The starting design is a nanobody directed at a DUF4843 domain-containing protein from Bacteroidales. Both chains are numbered sequentially, without an antibody numbering scheme.

Target: MKKMTIILSFLTCVLLSSTCEKDKDKHDLIMFTNNSSELIYVRGSWEYPDTAINFSNPALAGDFYKVAANTSDDPLRLQDTYEGRFEQFEKVMVFVFDAQVLETTPWDTVKAKYLVLKRYDLSLQDLESMNWTITYP

Starting nanobody: EVQLVESGGGLVQPGGSLRLSCAASGYINSDYIMGWYRQAPGKGREFVAAIDFIDRTSYADSVKGRFTISRDNSKNTVYLQMNSLRAEDTAVYYCAADHAWRRGSLYWGQGTQVTVSS

Predicted complex (target, then binder):
């Protein structure tokens, strides 16, 4: 961004809309990069510190939670902002599941045996330091 | 608590169209994913289509290009437009609501029968 834009942003956003600057400073998604060779499912939860799998099977929601091998996607998009959610919640948890396991194993077994490839427990500061991008593995 | 009521099922000839409706009673906040599922006799329940809180859609491969999910938030209602119907689309169609982020519940409607027969 140029110096003229920065100066205009200070004046214009103060006068016209804080949502212009807040939109640039606010985040409605976490980009998820799957650097593995496997199809995975990625689902978030605000139940921290309760680390149990308390949500429904991600494989039941079509493609919304899928992240293909060697690609990036946004399975963690919000209608509002993460900054707003962090006013109420300490951390967001991000669960990674192997797609073949999720598609072939009874959900109750997945939950009981905790068949999670990885879980991230992320604060707002964590996300800021990660540039709002999770890179799996 | 969410209650879901499907309507619009019926008997239709192959190549025909039907529009299913799912009226939700109770509060559906912006974190719910709404979906359609179907179950043919002797088979398990299978995913058909889903729509999230920012109107992104996902479809089973078997219905892509023929079915369209949509919603009207002012009526708290989700629709499934089914075109170019085939005999293999014969099933009980269920509406579902799922909270995308928190424990809550996966809510199911009672189902509506769709029969595609010549």

The nanobody's CDR3 lies along the target's Arg43–Glu47 stretch, with Trp101 against target Trp46, Leu76, Leu78 and Tyr82. CDR1 and CDR2 cover target Phe64, Tyr65 and the Arg77–Gln79 loop, while framework residues Tyr37 and Phe47 meet target Leu60–Gly62. All structures and outcomes here come from computation, and none from measurement. Each trial mutates the working design, the best nanobody so far, and is compared with it.

## Trial 1: Position 30

What does Ser30→Asn do in CDR1?

Result: Predicted affinity stays about the same. Both side chains hydrogen-bond to target Gln79, and asparagine also rests against it. Elsewhere, the salt bridge from binder Asp98 to target Arg43 is lost. Ser30 stays.

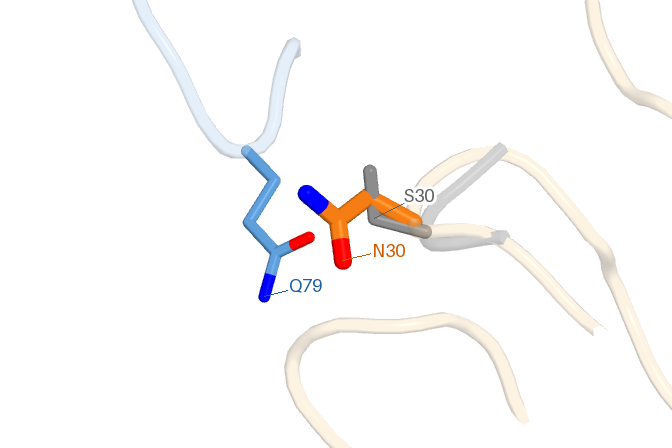
Ser30→Asn beside target Gln79, with the old side chain gray, the new one orange and target residues blue. Here and below, any dashes link polar atoms that lie close in one sampled model; the text follows the consensus of the predictions, so the two can differ.

## Trial 2: Position 101

How does Trp101→Phe, a smaller aromatic in CDR3, fare?

Result: It is expected to enhance affinity and joins the working design. Phenylalanine gives up target Ser45 and Tyr82 but keeps Gly44, Trp46, Leu76 and Leu78, adding a backbone hydrogen bond with Trp46. Next door, binder Arg102 now meets target Trp46 and pairs with Glu47. This resettling may outweigh the loss of the binder's polar links from Ser30 and Asp98 to target Gln79 and Arg43.

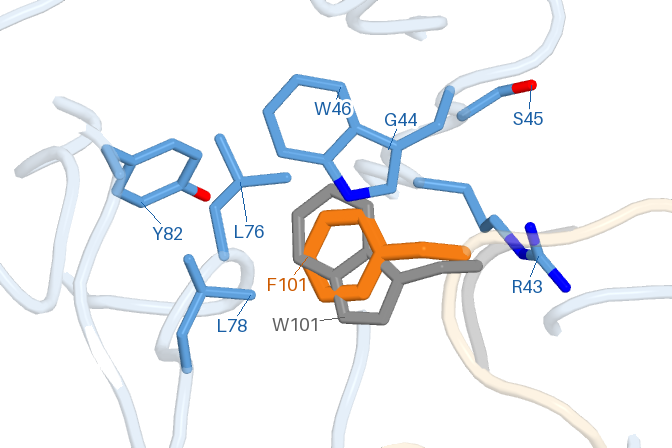
Trp101→Phe among target Gly44, Trp46, Leu76, Leu78 and Tyr82.

## Trial 3: Serine at 101

What follows from Phe101→Ser?

Result: The mutation is predicted to diminish binding sharply, so Phe101 remains. Serine loses the ring's contacts with target Leu76 and Leu78 and only grazes Gly44–Trp46 and Arg85. Binder Arg102 also leaves target Glu47 and Phe89, although Asp98 regains its salt bridge. A small polar side chain probably leaves this hydrophobic patch uncovered.

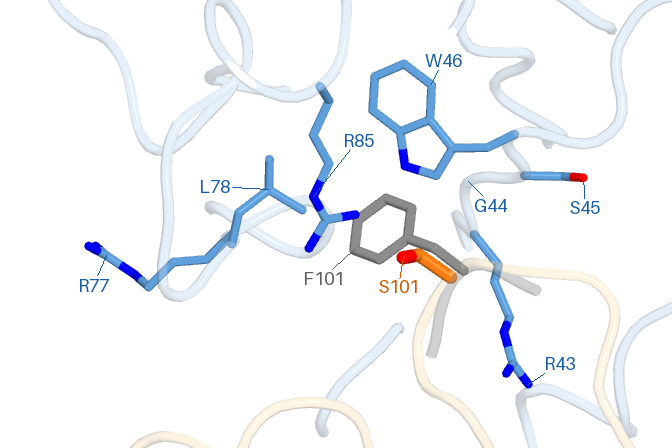
Phe101→Ser near target Gly44, Trp46, Leu78 and Arg85.

## Trial 4: Along CDR3

What about Phe101→Met + Arg102→Glu + Leu106→Tyr?

Result: The set is expected to reduce affinity and is dropped. Methionine reaches target Tyr82 but loses Leu76 and the backbone bond with Trp46. Glu102 trades arginine's contacts with target Trp46, Glu47 and Phe89 for a salt bridge to Arg85. Tyr106 engages target Ser56 and Leu60, which leucine only brushed. The losses around Trp46 may dominate, but no mutation can be blamed individually.

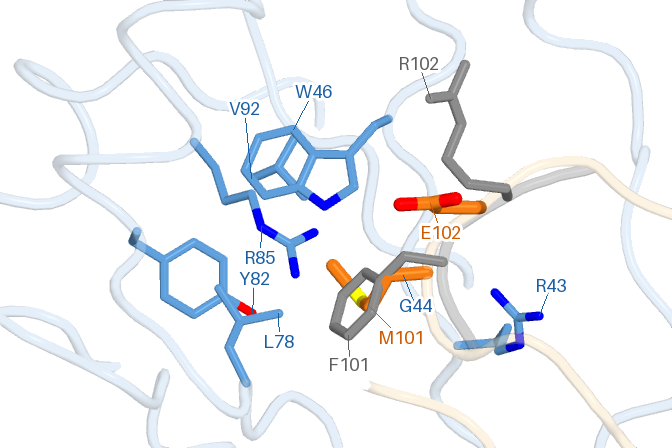
Phe101→Met + Arg102→Glu near target Trp46, Leu78, Tyr82 and Arg85.

## Trial 5: Position 58

Does Ser58→Asn in CDR2 make a difference?

Result: Binding is predicted to be essentially unchanged. Like serine, asparagine hydrogen-bonds to the target's Asp63 backbone and lies against Phe64. It also bonds to the Ala61 backbone and touches Gly62, with no evident benefit. Ser58 is retained.

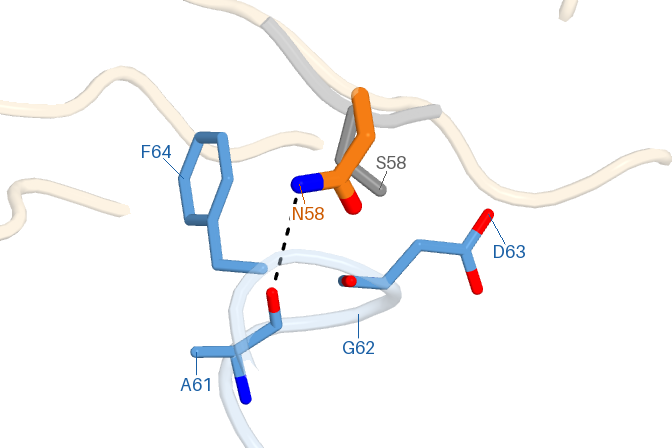
Ser58→Asn beside target Ala61–Phe64.

## Trial 6: CDR2 and CDR3

How does the nanobody take Phe53→Pro + Asp98→Leu + Phe101→Trp?

Result: Together they are predicted to boost binding, and all enter the working design. Pro53 gives up phenylalanine's hold on target Arg77–Gln79. Leu98 loses the hydrogen bond to target Ser56 and sits loosely near Leu60 and Ala61. Trp101 keeps the Trp46 backbone bond, adds one to target Arg43 and reaches Tyr82, while binder Ala100 gains a backbone bond to target Tyr65.

Removing a charge beside a nonpolar surface may help, but no mutation is isolated here. Since phenylalanine beat tryptophan earlier, the return of Trp101 cannot simply take the credit.

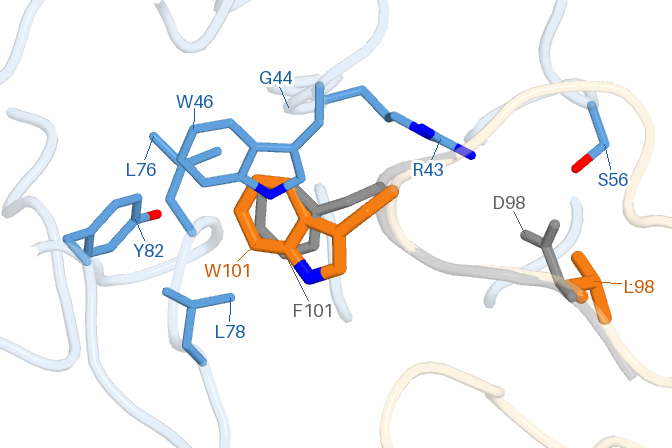
Asp98→Leu + Phe101→Trp with target Arg43, Trp46, Ser56, Leu78 and Tyr82.

## Trial 7: Position 106

What happens with Leu106→Pro, late in CDR3?

Result: Proline is expected to enhance affinity and is carried forward. Contact at this position shifts from target Leu60 to Ser56, and binder Leu98 settles against target Ala61. However, Ala100 loses its bond to target Arg43, and Trp101 leaves Tyr82. The contacts alone do not explain the gain; proline may stiffen the loop in a suitable shape.

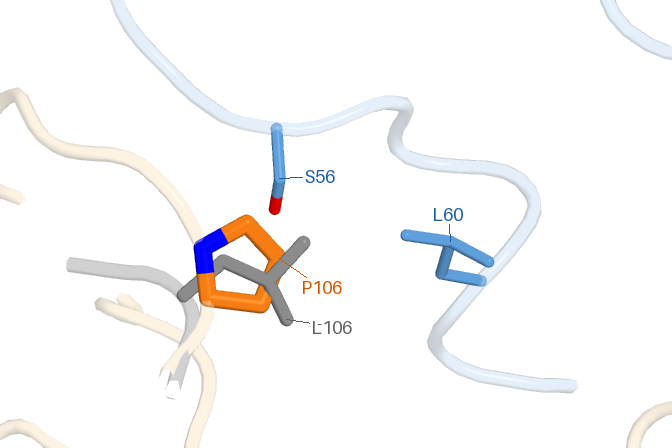
Leu106→Pro near target Ser56 and Leu60.

## Trial 8: Position 100

Does a new CDR3 charge, Ala100→Glu, matter?

Result: No real change in affinity is expected, and Ala100 stays. The bond to target Tyr65 uses the binder's backbone, so it survives, while the carboxylate finds no salt bridge. Elsewhere, binder Arg56 meets target Phe64, and Asp31 parts from target Arg85.

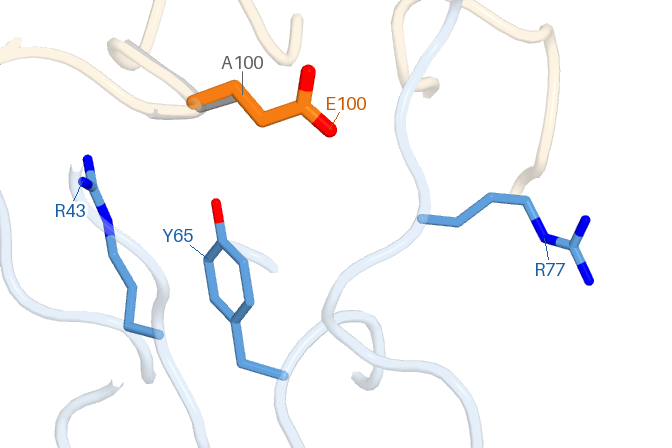
Ala100→Glu with target Arg43, Tyr65 and Arg77.

## Trial 9: Positions 56, 58 and 106

What comes of Arg56→Gln + Ser58→Tyr + Pro106→Thr?

Result: This combination is expected to reduce affinity greatly and is discarded. The variant cannot be placed reliably on the target, so its contacts are unknown. Glutamine lacks the charge that paired Arg56 with target Asp74, tyrosine may crowd serine's spot by target Asp63 and Phe64, and threonine lacks the rigidity of Pro106. Any of these could contribute.

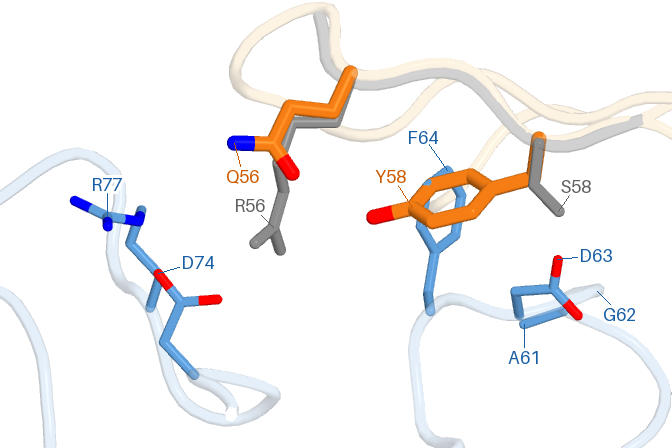
Arg56→Gln + Ser58→Tyr laid onto the earlier design's pose, near target Asp63, Phe64, Asp74 and Arg77.

## Trial 10: Position 102

How does Arg102→Tyr in CDR3 compare?

Result: The two are about level in predicted binding, so Arg102 stays. Tyrosine keeps the backbone bond to target Arg43 and the contacts with Trp46 and Phe89, exchanging the Glu47 salt bridge for a hydrogen bond to Arg85. Binder Trp101 loses its own bond to Arg43. Covering the aromatic pair may matter more than carrying a positive charge.

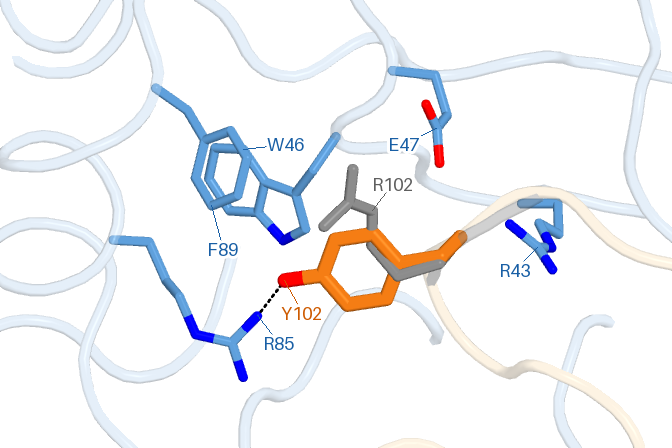
Arg102→Tyr among target Trp46, Glu47, Arg85 and Phe89.

## Trial 11: Leucine at 30

What does the nonpolar Ser30→Leu bring?

Result: Expected affinity hardly moves. Serine by now only skims target Gln79, and leucine's fuller contact with this polar residue seems to offer little. The mutation is not kept.

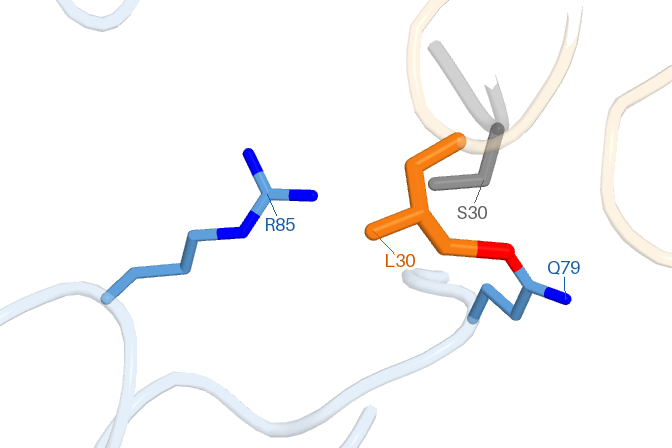
Ser30→Leu near target Gln79 and Arg85.

## Trial 12: Positions 54, 102 and 103

What is the effect of Ile54→Pro + Arg102→Gln + Arg103→Lys?

Result: The trio is predicted to diminish binding and is set aside. Pro54 keeps target Gln79 but loses Arg77. Gln102 leaves target Trp46 and Phe89, and neither it nor Lys103 retains the arginines' salt bridges to Glu47. Binder Trp101 also loses its backbone bond with Trp46. Added contacts, such as binder Pro53 with target Gln79, apparently cannot compensate.

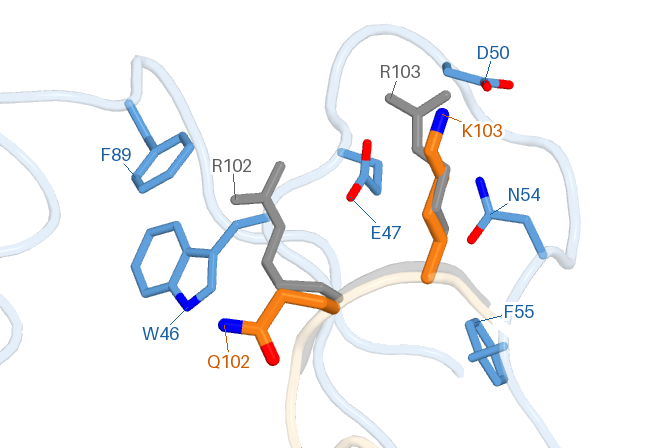
Arg102→Gln + Arg103→Lys near target Trp46, Glu47, Asn54 and Phe89.

## Trial 13: Position 54

What does Ile54→Pro in CDR2 do alone?

Result: By itself it is also expected to reduce affinity, so Ile54 remains. Target Arg77 again loses this contact, and binder Phe47 slips off target Ala61, though Gly104 gains a backbone bond with target Ser56. A second consecutive proline may distort CDR2. This mutation could account for the preceding loss, leaving the cost of the arginine replacements uncertain.

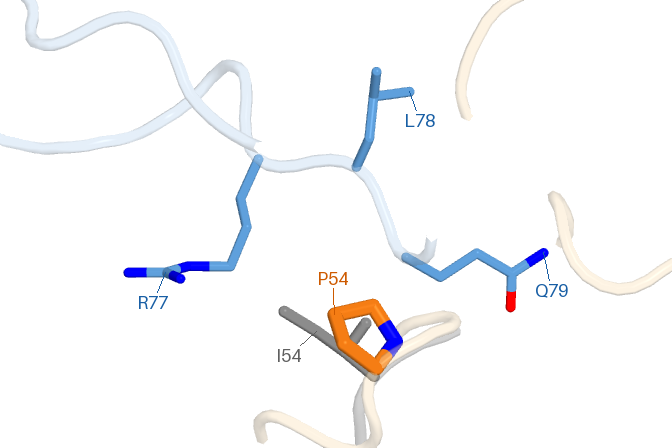
Ile54→Pro beside target Arg77, Leu78 and Gln79.

## Trial 14: Glutamate at 30

How does an acid, Ser30→Glu, fare?

Result: Predicted binding holds steady, and serine is kept. Glutamate leans on target Gln79 more than serine does but forms no salt bridge. Binder Trp101 regains target Tyr82, without apparent benefit.

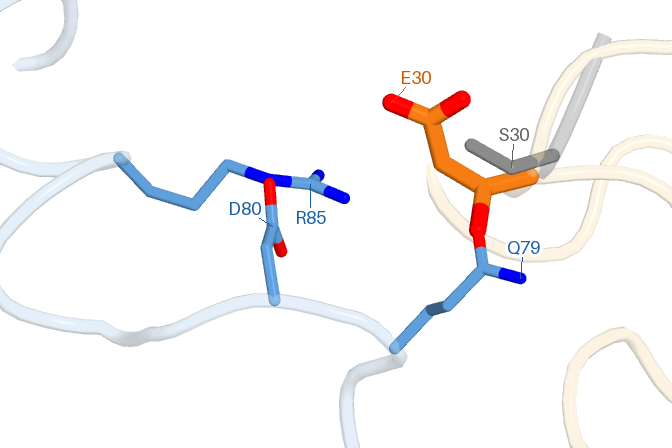
Ser30→Glu near target Gln79, Asp80 and Arg85.

## Trial 15: Position 33

What happens when Ile33→Gly removes a CDR1 side chain?

Result: A large reduction in affinity is expected, and Ile33 stays. No dependable bound arrangement emerges. Isoleucine lies against target Phe64 and Tyr65, so glycine probably strips away an important hydrophobic contact, and may also loosen the nanobody's local structure.

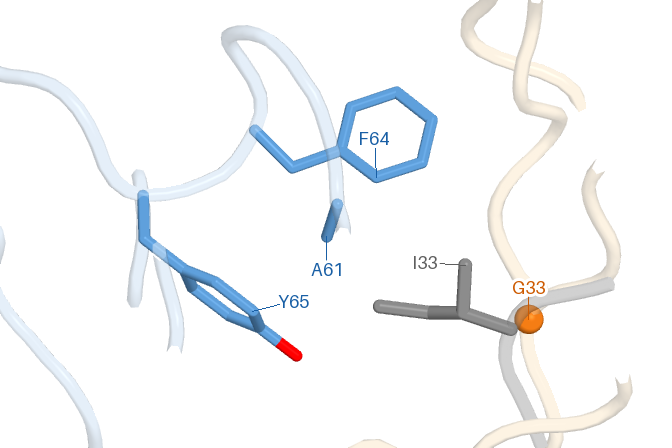
Ile33→Gly with target Ala61, Phe64 and Tyr65.

## Trial 16: Position 31

Does lengthening a CDR1 acid, Asp31→Glu, change anything?

Result: The mutation is predicted to leave binding much as it was. Aspartate's salt bridge to target Arg85 disappears and glutamate finds no lasting partner, suggesting that this bridge contributes little. Asp31 is retained.

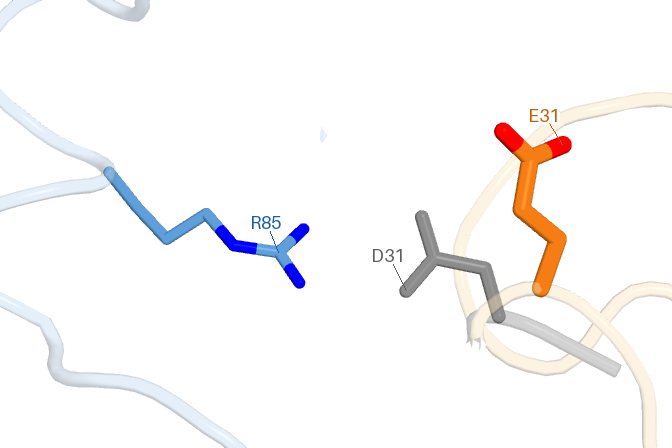
Asp31→Glu near target Arg85.

## Trial 17: Arginine at 30

What about a positive charge, Ser30→Arg?

Result: Expected affinity is again similar, and Ser30 stays. Arginine contacts target Gln79 more fully than serine, as leucine and glutamate did. The position appears indifferent to size and charge.

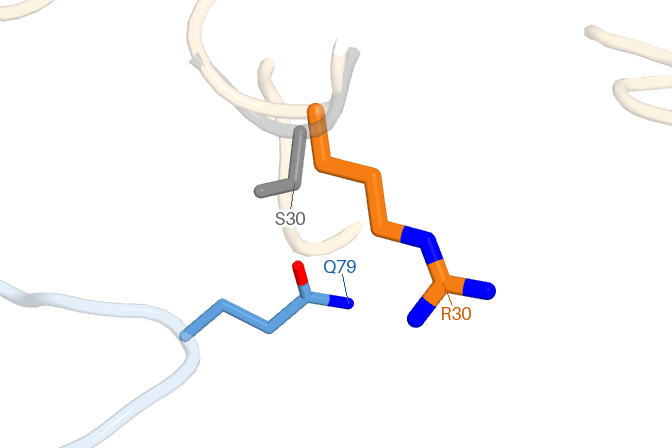
Ser30→Arg beside target Gln79.

## What the target wants

The best design comes from trial 7 and differs from the start by Phe53→Pro + Asp98→Leu + Leu106→Pro. It has a confidently modelled interface and is expected to enhance affinity greatly over the starting nanobody.

Final nanobody: EVQLVESGGGLVQPGGSLRLSCAASGYINSDYIMGWYRQAPGKGREFVAAIDPIDRTSYADSVKGRFTISRDNSKNTVYLQMNSLRAEDTAVYYCAALHAWRRGSPYWGQGTQVTVSS

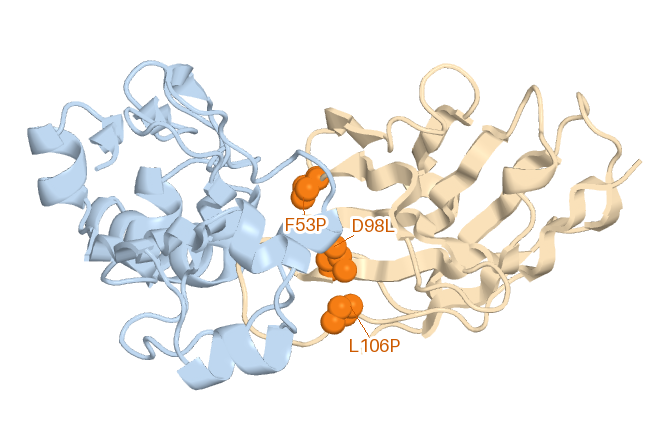
The final complex, with the target pale blue, the binder pale orange and side chains that differ from the start as orange spheres.

The predictions favor an aromatic ring at binder position 101 against target Trp46, Leu76 and Leu78, Ile33 against target Phe64 and Tyr65, and Ile54 by target Arg77. Binder position 102 accepts arginine or tyrosine, both covering target Trp46 and Phe89, and proline is preferred over leucine at 106. Pro53 and Leu98 are supported only as part of a combination. Keeping Arg56 and Arg103, paired with target Asp74 and Glu47, is prudent, though neither is tested alone.

Binder positions 30, 31, 58 and 100 tolerate the single mutations tried but gain nothing from them. The predictions argue against proline at 54 and, most strongly, against shrinking the hydrophobic side chains to glycine at 33 or serine at 101.